Changing a nanobody's interface with the Rhizobium toxin CcdB

Target, CcdB: MGARFWVHRLGTDGALALDLQANIFDGLNTRVMAPLVHHADVARLIPRLNPRFEIGGDVYVLMTQFIGAVPLKDLGERLIDLSHRSDDITAATDSLFQGF

Starting nanobody (VHH): QVQLVESGGGVVQPGRSLRLSCAASGFKSSFIAMGWYRQAPGKQRELVASIVLFPFRTNYADSVKGRFTISRDNSKNTMYLQMNSLKPEDTAVYYCATGDGPNLGPDDVDHWGQGTQVTVSS

Predicted structure:
């Protein structure tokens, strides 16, 4: 079962992160992810990179520019599937890597 | 409004230990980066230690490596700096700092604490 576009908590009480890795690469011992930060805590917003998502009744911002590899052992609670927003997520990663 | 409150500073003799705490309030999520800066009289603020949650890493100034340890309790939104083997040159005001990205250089800090004095003298 693939985990792309699922939100995880890192560790027990750590930050939220969105899984960006294609499911055909599920055999790796890491996942490529980007952090989610509550909108009220974002100091510097970059609209093309930082789409907004409702999670648990609050609004979070995907900090796409802070993308990184996360070891599977550091993934915690699996919270919510954001695949219905895949176009917004993909637009942000395309902006980061391709400049669109 | 976000507030960072440092505690645990004081006057100690060389070779002793102190533990600093930084409690954060007034925000809804964990910061991606937190750290400690210090400023001795007549000097610029310098980064002492930082902890980044994503990807997880810790960084230390060369002058404190092996003596200082940074840690974080995300459930309390509290960061600690354990300072062992203190030297007179560690005397400074220590500031808690936070940021919403993976860097904690001076231009990347979003919030600063008020500071707590650490004095190491015989």
């Amino acid at each position: 079962m693939g985990a792309r576009f699922w939100v995880h908590r890192l560790g027990t009480d750590g930050a939220l992160a969105l899984d960006l890795q294609a499911n055909i690469f599920d055999g790796l011992n890491t996942r490529v992810m980007a952090p989610l930060v509550h909108h009220a805590d974002v100091a510097r917003l970059i609209p093309r990179l930082n789409p907004r998502f409702e999670i648990g009744g609050d609004v979070y911002v995907l900090m796409t520019q802070f993308i990184g590899a996360v070891p599977l052992k550091d993934l915690g609670e699996r919270l919510i599937d954001l695949s219905h927003r895949s176009d917004d997520i993909t637009a942000a990663t395309d902006s980061l890597f391709q400049g669109f | 409004q976000v507030q960072l409150v440092e505690s645990g500073g004081g006057v100690v003799q060389p070779g002793r230990s102190l533990r600093l705490s930084c409690a954060a309030s007034g925000f809804k999520s964990s910061f991606i980066a937190m750290g400690w800066y210090r400023q001795a009289p007549g000097k610029q603020r310098e980064l002492v230690a930082s902890i980044v949650l994503f990807p997880f890493r810790t960084n230390y100034a060369d002058s404190v490596k092996g003596r200082f340890t940074i840690s974080r309790d995300n459930s309390k939104n509290t960061m600690y700096l354990q300072m062992n083997s203190l030297k007179p040159e560690d005397t400074a005001v220590y500031y808690c700092a936070t940021g919403d990205g993976p860097n904690l250089g001076p231009d990347d800090v979003d919030h600063w604490g008020q500071g707590t004095q650490v004095t190491v003298s015989s």

The site on CcdB centred on a hydrophobic patch formed by the strand residues Leu10, Met33, Ala34, Pro35 and Val70. Around it lay the target's loop residues Asp13 and Phe66 and a more polar stretch from His38 to Arg44. Numbering runs sequentially along each chain, not by an antibody scheme, and every change was made in the nanobody. All structures and outcomes here came from computation, not experiment.

1. The first design changed aspartate 110 to glutamate in CDR3. The aspartate had rested against target Ala43 and formed a salt bridge with Arg44. The variant showed poorer predicted binding than the starting nanobody and could not be placed reliably. Since the charge was kept, the extra length may have upset the bridge's geometry.

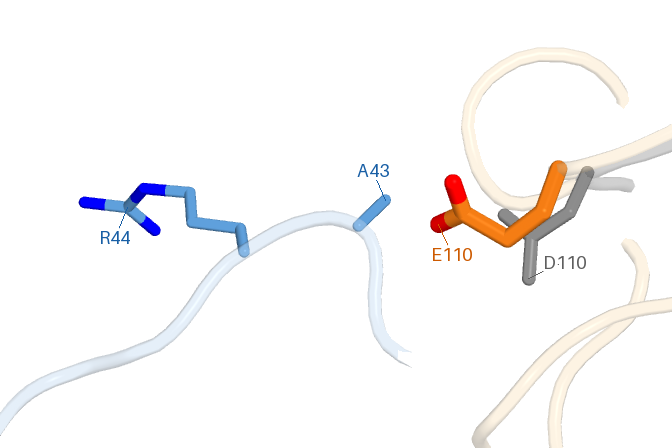
Aspartate 110 to glutamate near target Ala43 and Arg44, with the old side chain gray, the new one orange and target residues blue. Here and below, any dashes link polar atoms that lie close in one sampled model; the description keeps to bonds found in a majority of the models.

2. Next came phenylalanine 54 to glutamate in CDR2, where the ring had covered the target's hydrophobic patch. The modelled grip loosened, and no dependable binding mode emerged. Burying a carboxylate among nonpolar side chains was probably too costly.

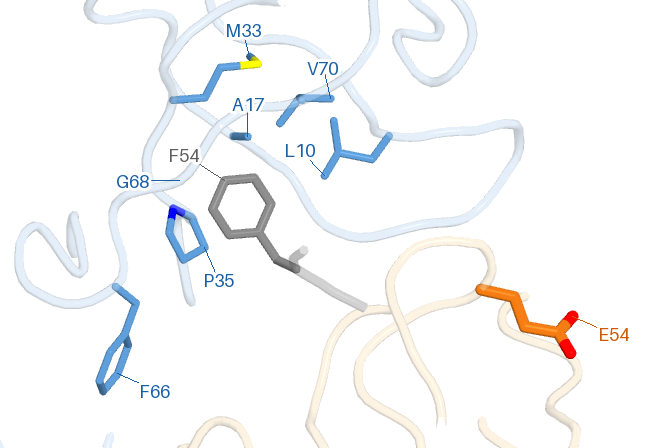
Phenylalanine 54 to glutamate, overlaid on the earlier pose, with target Leu10, Met33 and Val70.

3. This design combined serine 29 to phenylalanine in CDR1, phenylalanine 54 to valine and aspartate 110 to serine. Ser29 had hydrogen-bonded to target His38 and Asp41, while the other two had engaged the patch and Arg44, respectively. According to the prediction, it bound worse than the start. Its placement was uncertain, and with three contact points altered, none could be singled out.

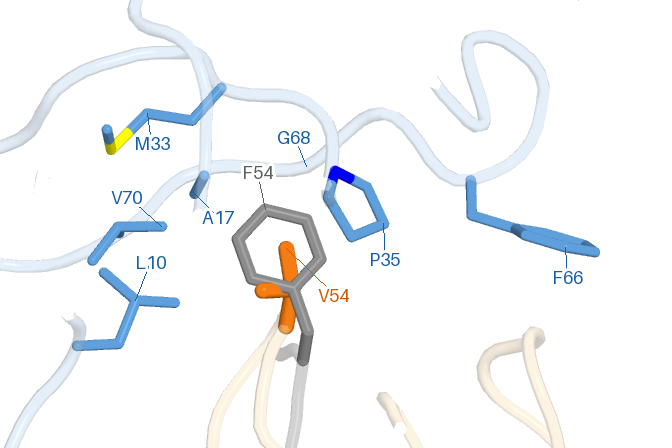
Phenylalanine 54 to valine among target Leu10, Met33, Pro35 and Val70.

4. Serine 29 to phenylalanine was paired with phenylalanine 31 to isoleucine, both in CDR1. Unlike the hydrogen-bonding Ser29, Phe31 had made no lasting contact. The variant showed poorer computed binding and no trustworthy orientation. A bulky ring lacking serine's hydroxyl may have suited the polar stretch badly, though it was never tested alone.

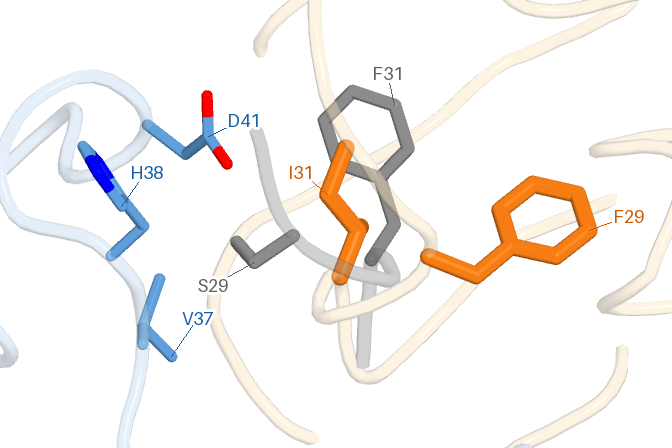
Serine 29 to phenylalanine and phenylalanine 31 to isoleucine, overlaid on the earlier pose, with target Val37, His38 and Asp41.

5. The changes were lysine 28 to threonine and alanine 33 to valine in CDR1, plus aspartate 100 to glutamine in CDR3. Lys28 had contacted target His38 and Asp41, Asp100 had hydrogen-bonded to the target's Ala43 backbone, and Ala33 had no regular partner. The predicted grip loosened. The model was too uncertain to show why.

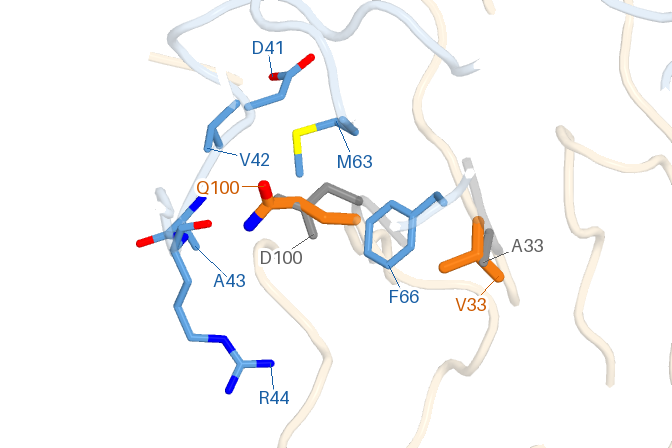
Aspartate 100 to glutamine and alanine 33 to valine, with target Val42, Ala43 and Phe66.

6. Lysine 28 to leucine came with proline 102 to methionine in CDR3. The lysine had lain against target His38, and the proline against target Phe66. The design was predicted to bind worse than the start, with no clear placement. Losing proline's rigidity may have unsettled the loop, but either change could have been responsible.

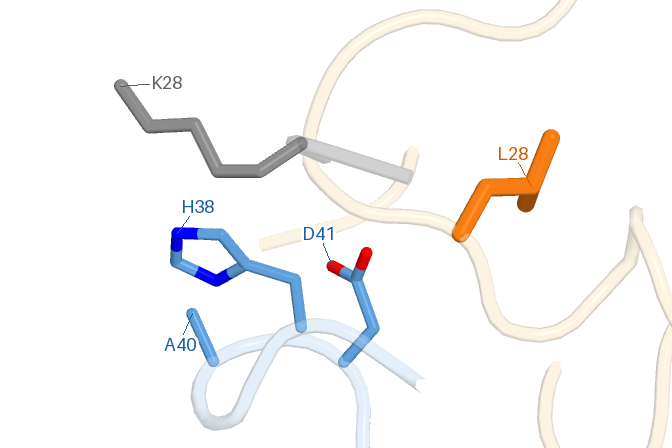
Lysine 28 to leucine, overlaid on the earlier pose, near target His38, Ala40 and Asp41.

7. Proline 102 to lysine, on its own, replaced the same ring beside target Phe66. This variant showed poorer modelled binding and could not be positioned with confidence. Proline often stacks well on aromatic rings, and a long, flexible side chain probably reproduced neither that fit nor the backbone restraint.

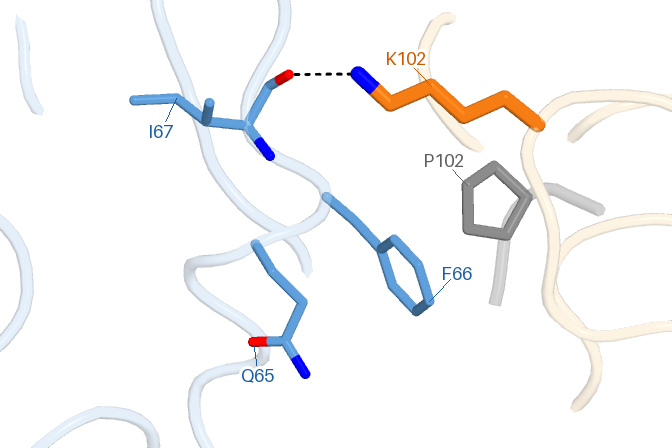
Proline 102 to lysine beside target Gln65, Phe66 and Ile67.

8. Lysine 28 to leucine returned alongside glycine 101 to glutamate and aspartate 107 to glycine. Lys28 had met target His38 and Asp41, whereas the two CDR3 residues had only grazed target Phe66 and Arg44, respectively. The computed grip loosened. Without a reliable complex, the cause stayed open.

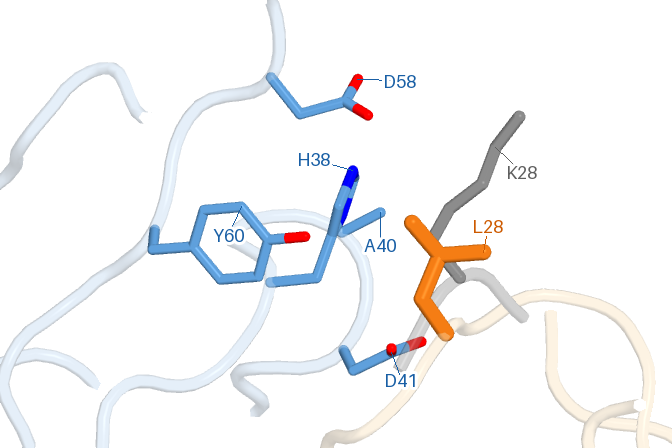
Lysine 28 to leucine with target His38, Asp41 and Tyr60.

9. This design carried leucine 53 to arginine in CDR2 and aspartate 107 to glutamate. Leu53 had just brushed target Leu10 and Ala15, as Asp107 had target Arg44. According to the prediction, it bound better than the start, so it became the current lead. Arg53 formed a salt bridge with target Asp13, hydrogen-bonded to its backbone and lay against Ala15, while Glu107 had no stable contact. Binder Ser30 also took over Ser29's contacts with target His38. The new charge pair was the likeliest reason, although it was not isolated.

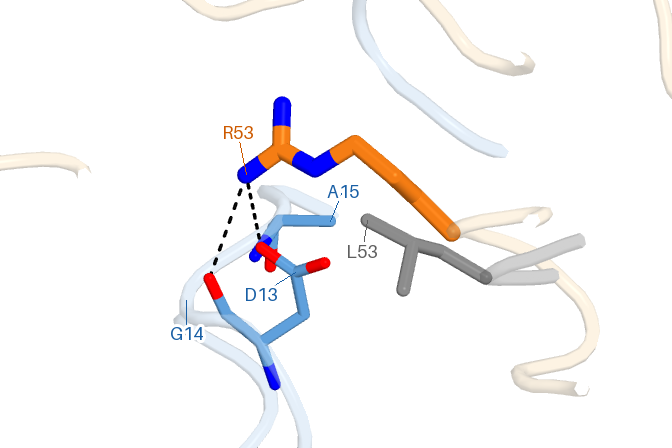
Leucine 53 to arginine beside target Asp13, Gly14 and Ala15.

10. Onto that lead went glycine 26 to asparagine, arginine 57 to serine and proline 106 to leucine, one in each CDR. None of the old residues had touched the target consistently. The variant showed better predicted binding, and all three changes were carried forward. Asn26 only skimmed target Ala40 and Asp41, and the others still lacked partners, so contacts did not explain the gain.

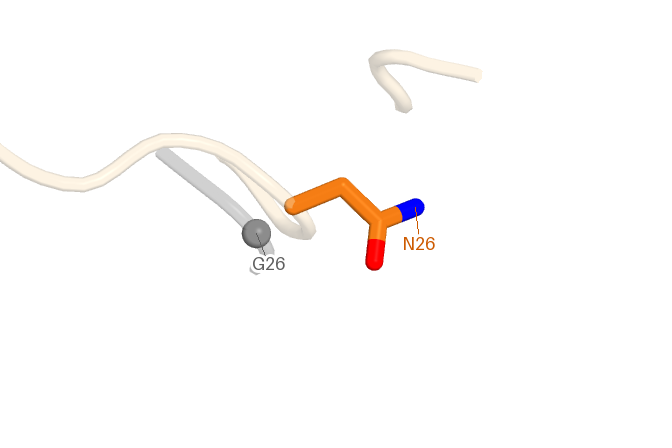
Glycine 26 to asparagine, with no target residue near enough to draw.

11. Isoleucine 32 to leucine altered a CDR1 residue that sat against target Pro35 and Val37. The modelled grip neither tightened nor loosened appreciably, and the current lead stood. Leu32 kept both contacts and added target Phe66, but the two isomers apparently filled the space about equally well.

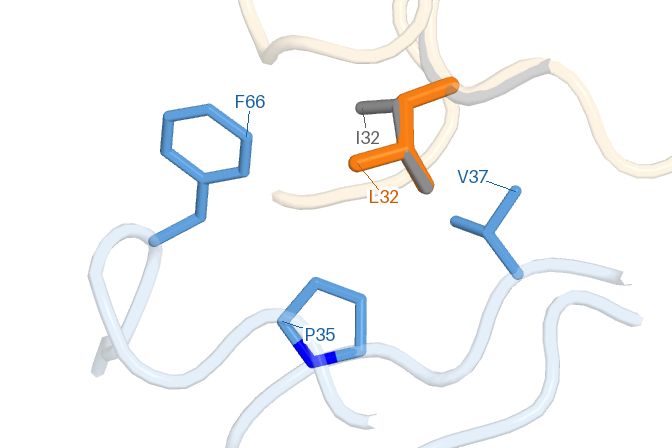
Isoleucine 32 to leucine with target Pro35, Val37 and Phe66.

12. Isoleucine 32 to leucine was then combined with glycine 99 to alanine in CDR3, where the glycine had no consistent contact. The design was predicted to bind much like the current lead and was not kept. Leu32 met target Pro35 and Val37, as isoleucine had, and Ala99 added no contact, which fit the flat result.

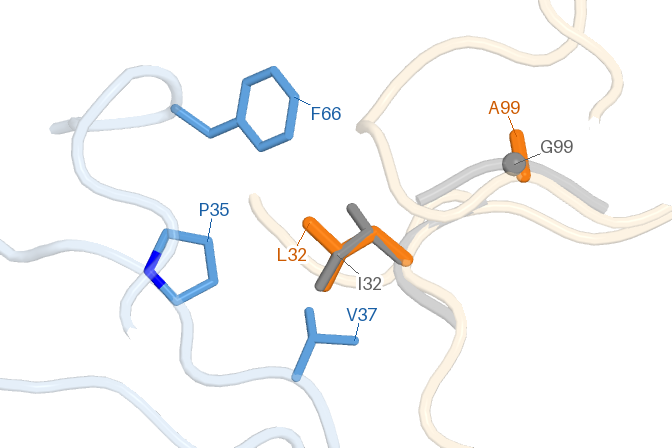
Isoleucine 32 to leucine and glycine 99 to alanine, with target Pro35, Val37 and Phe66.

13. Next were serine 30 to threonine, aspartate 100 to serine and histidine 111 to proline. Ser30 in CDR1 had hydrogen-bonded to target His38 and Asp41. In CDR3, Asp100 had engaged target Val42 and Ala43, and His111 had grazed the latter. The variant showed far poorer computed binding. Thr30 and Pro111 held no steady contacts, Ser100 made only glancing ones, and binder Asp110 lost its packing against target Ala43, though framework Asn74 picked up target Asp13. The lost hydrogen bonds plausibly accounted for much of the drop.

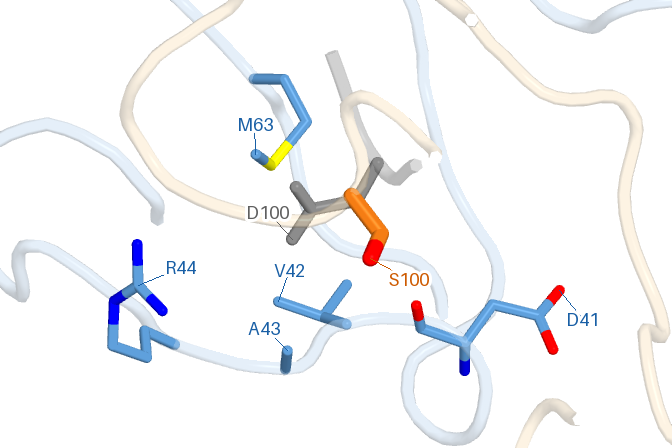
Aspartate 100 to serine near target Asp41, Val42, Ala43 and Met63.

14. Lysine 28 to threonine and alanine 33 to valine reappeared with the reversion of serine 57 to arginine. Only Lys28 had had a regular partner, target His38. The predicted grip loosened relative to the current lead. Thr28 scarcely reached target Asp41, and the other two made no lasting contact. Lost packing may have mattered, but so might indirect effects on loop shape.

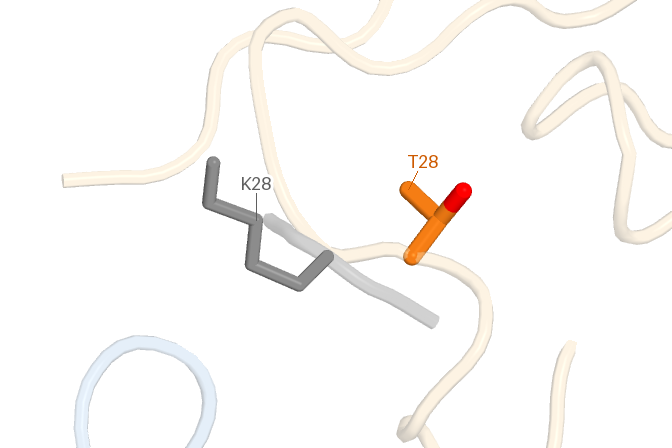
Lysine 28 to threonine, with the old binder overlaid on the new pose and no target residue near enough to draw.

15. This design combined phenylalanine 31 to isoleucine, glycine 99 to alanine and glycine 101 to lysine. In the current lead, Phe31 leaned on target Asp41, Gly101 brushed target Phe66, and Gly99 had no partner. According to the prediction, it bound better, and it became the lead. The nanobody shifted, with Lys101 against target Phe66 and neither Ile31 nor Ala99 in steady contact. Binder Lys28 moved from target His38 to Asp41, and Ser29 regained hydrogen bonds to that pair as Ser30 gave up some contacts. Lysine's aliphatic stem may have suited the aromatic ring, but the credit belonged to the set.

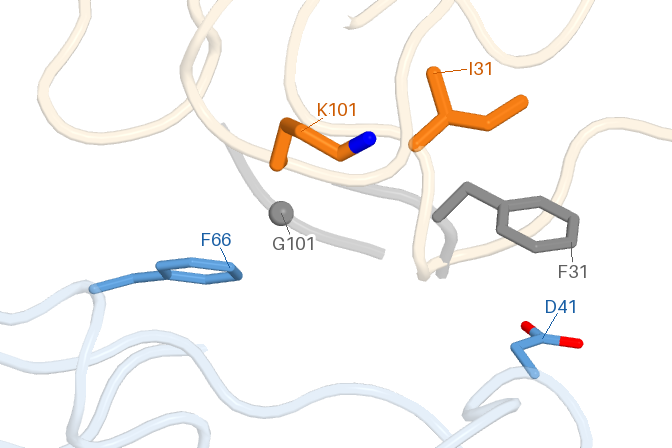
Glycine 101 to lysine and phenylalanine 31 to isoleucine, with target Asp41 and Phe66.

16. Isoleucine 32 to leucine was tried on this lead, where the isoleucine now lay against target Phe66. The variant showed better modelled binding and became the current lead. Leu32 touched the same residue, so the contacts alone gave no explanation. The shifted orientation may have favored leucine's shape where the earlier one had been indifferent.

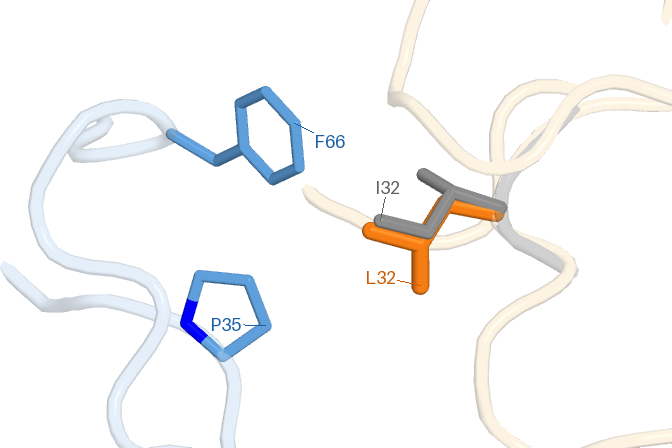
Isoleucine 32 to leucine beside target Pro35 and Phe66.

17. Phenylalanine 54 to arginine replaced the ring covering the target's hydrophobic patch, now including Ala17. The computed grip loosened sharply, and no credible placement was found. As with glutamate, a charged group was probably unwelcome on this surface.

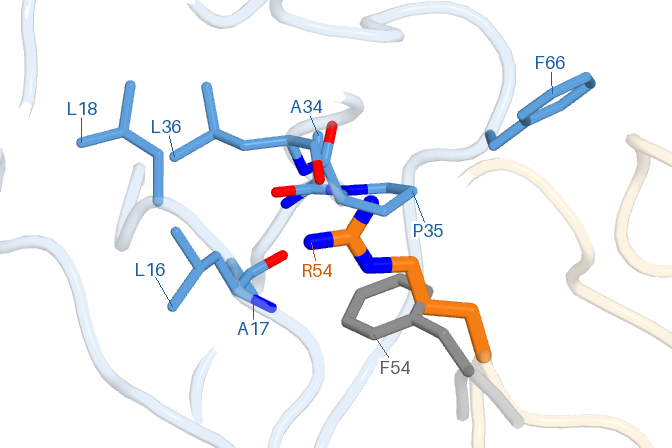
Phenylalanine 54 to arginine, overlaid on the earlier pose, with target Ala17, Ala34 and Pro35.

18. Serine 29 to glycine was paired with phenylalanine 54 to tyrosine. The serine had hydrogen-bonded to target His38 and Asp41, and the phenylalanine had occupied the patch. The design was predicted to bind far worse than the current lead, and its orientation was unresolved. A buried tyrosine hydroxyl, a floppier CDR1 missing its serine hydroxyl, or both could have been the cause.

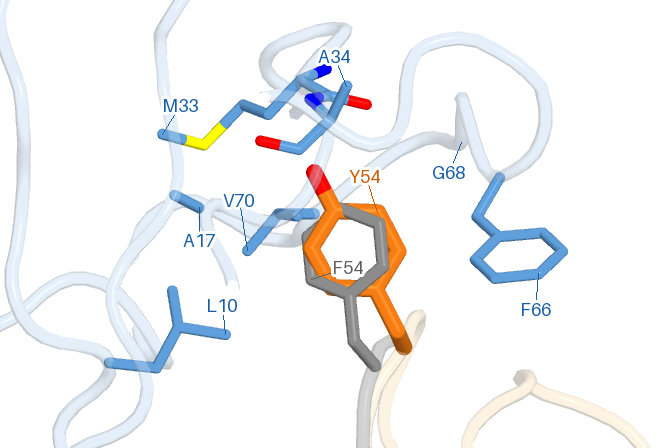
Phenylalanine 54 to tyrosine among target Leu10, Ala17, Met33 and Val70.

The best overall was design 16, predicted to bind far better than the start, with a confidently modelled interface. It carried the new residues Asn26, Ile31, Leu32, Arg53, Ser57, Ala99, Lys101, Leu106 and Glu107.

Final sequence: QVQLVESGGGVVQPGRSLRLSCAASNFKSSILAMGWYRQAPGKQRELVASIVRFPFSTNYADSVKGRFTISRDNSKNTMYLQMNSLKPEDTAVYYCATADKPNLGLEDVDHWGQGTQVTVSS

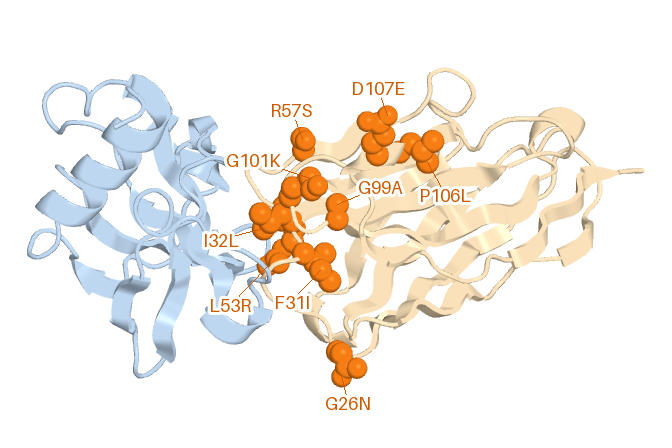
The whole final complex, with the target pale blue, the binder pale orange and side chains that differ from the start as orange spheres.

The predictions favored a binder with an uncharged aromatic anchor, Phe54, on CcdB's hydrophobic patch. Beside it, binder Pro55 lay against target Gly68 and Ala69, and binder Phe56 against target Thr12. They also favored positive charge facing target Asp13, supplied by Arg53 and framework Arg72, with Asn74 packed alongside. Small polar serines at binder positions 29 and 30 suited the hydrogen bonding around target His38 and Asp41. Target Phe66 was best met by aliphatic surfaces, from binder Leu32, Pro102 and probably the stem of Lys101.

The clearest things to avoid in the binder were a charge of either sign at 54, lysine in place of Pro102 and, at least in the starting design, a longer acid at 110. Every design that replaced Lys28, Ser29, Ser30 or Asp100 was also predicted to bind worse, but those changes always came with others, so the case against each was less firm.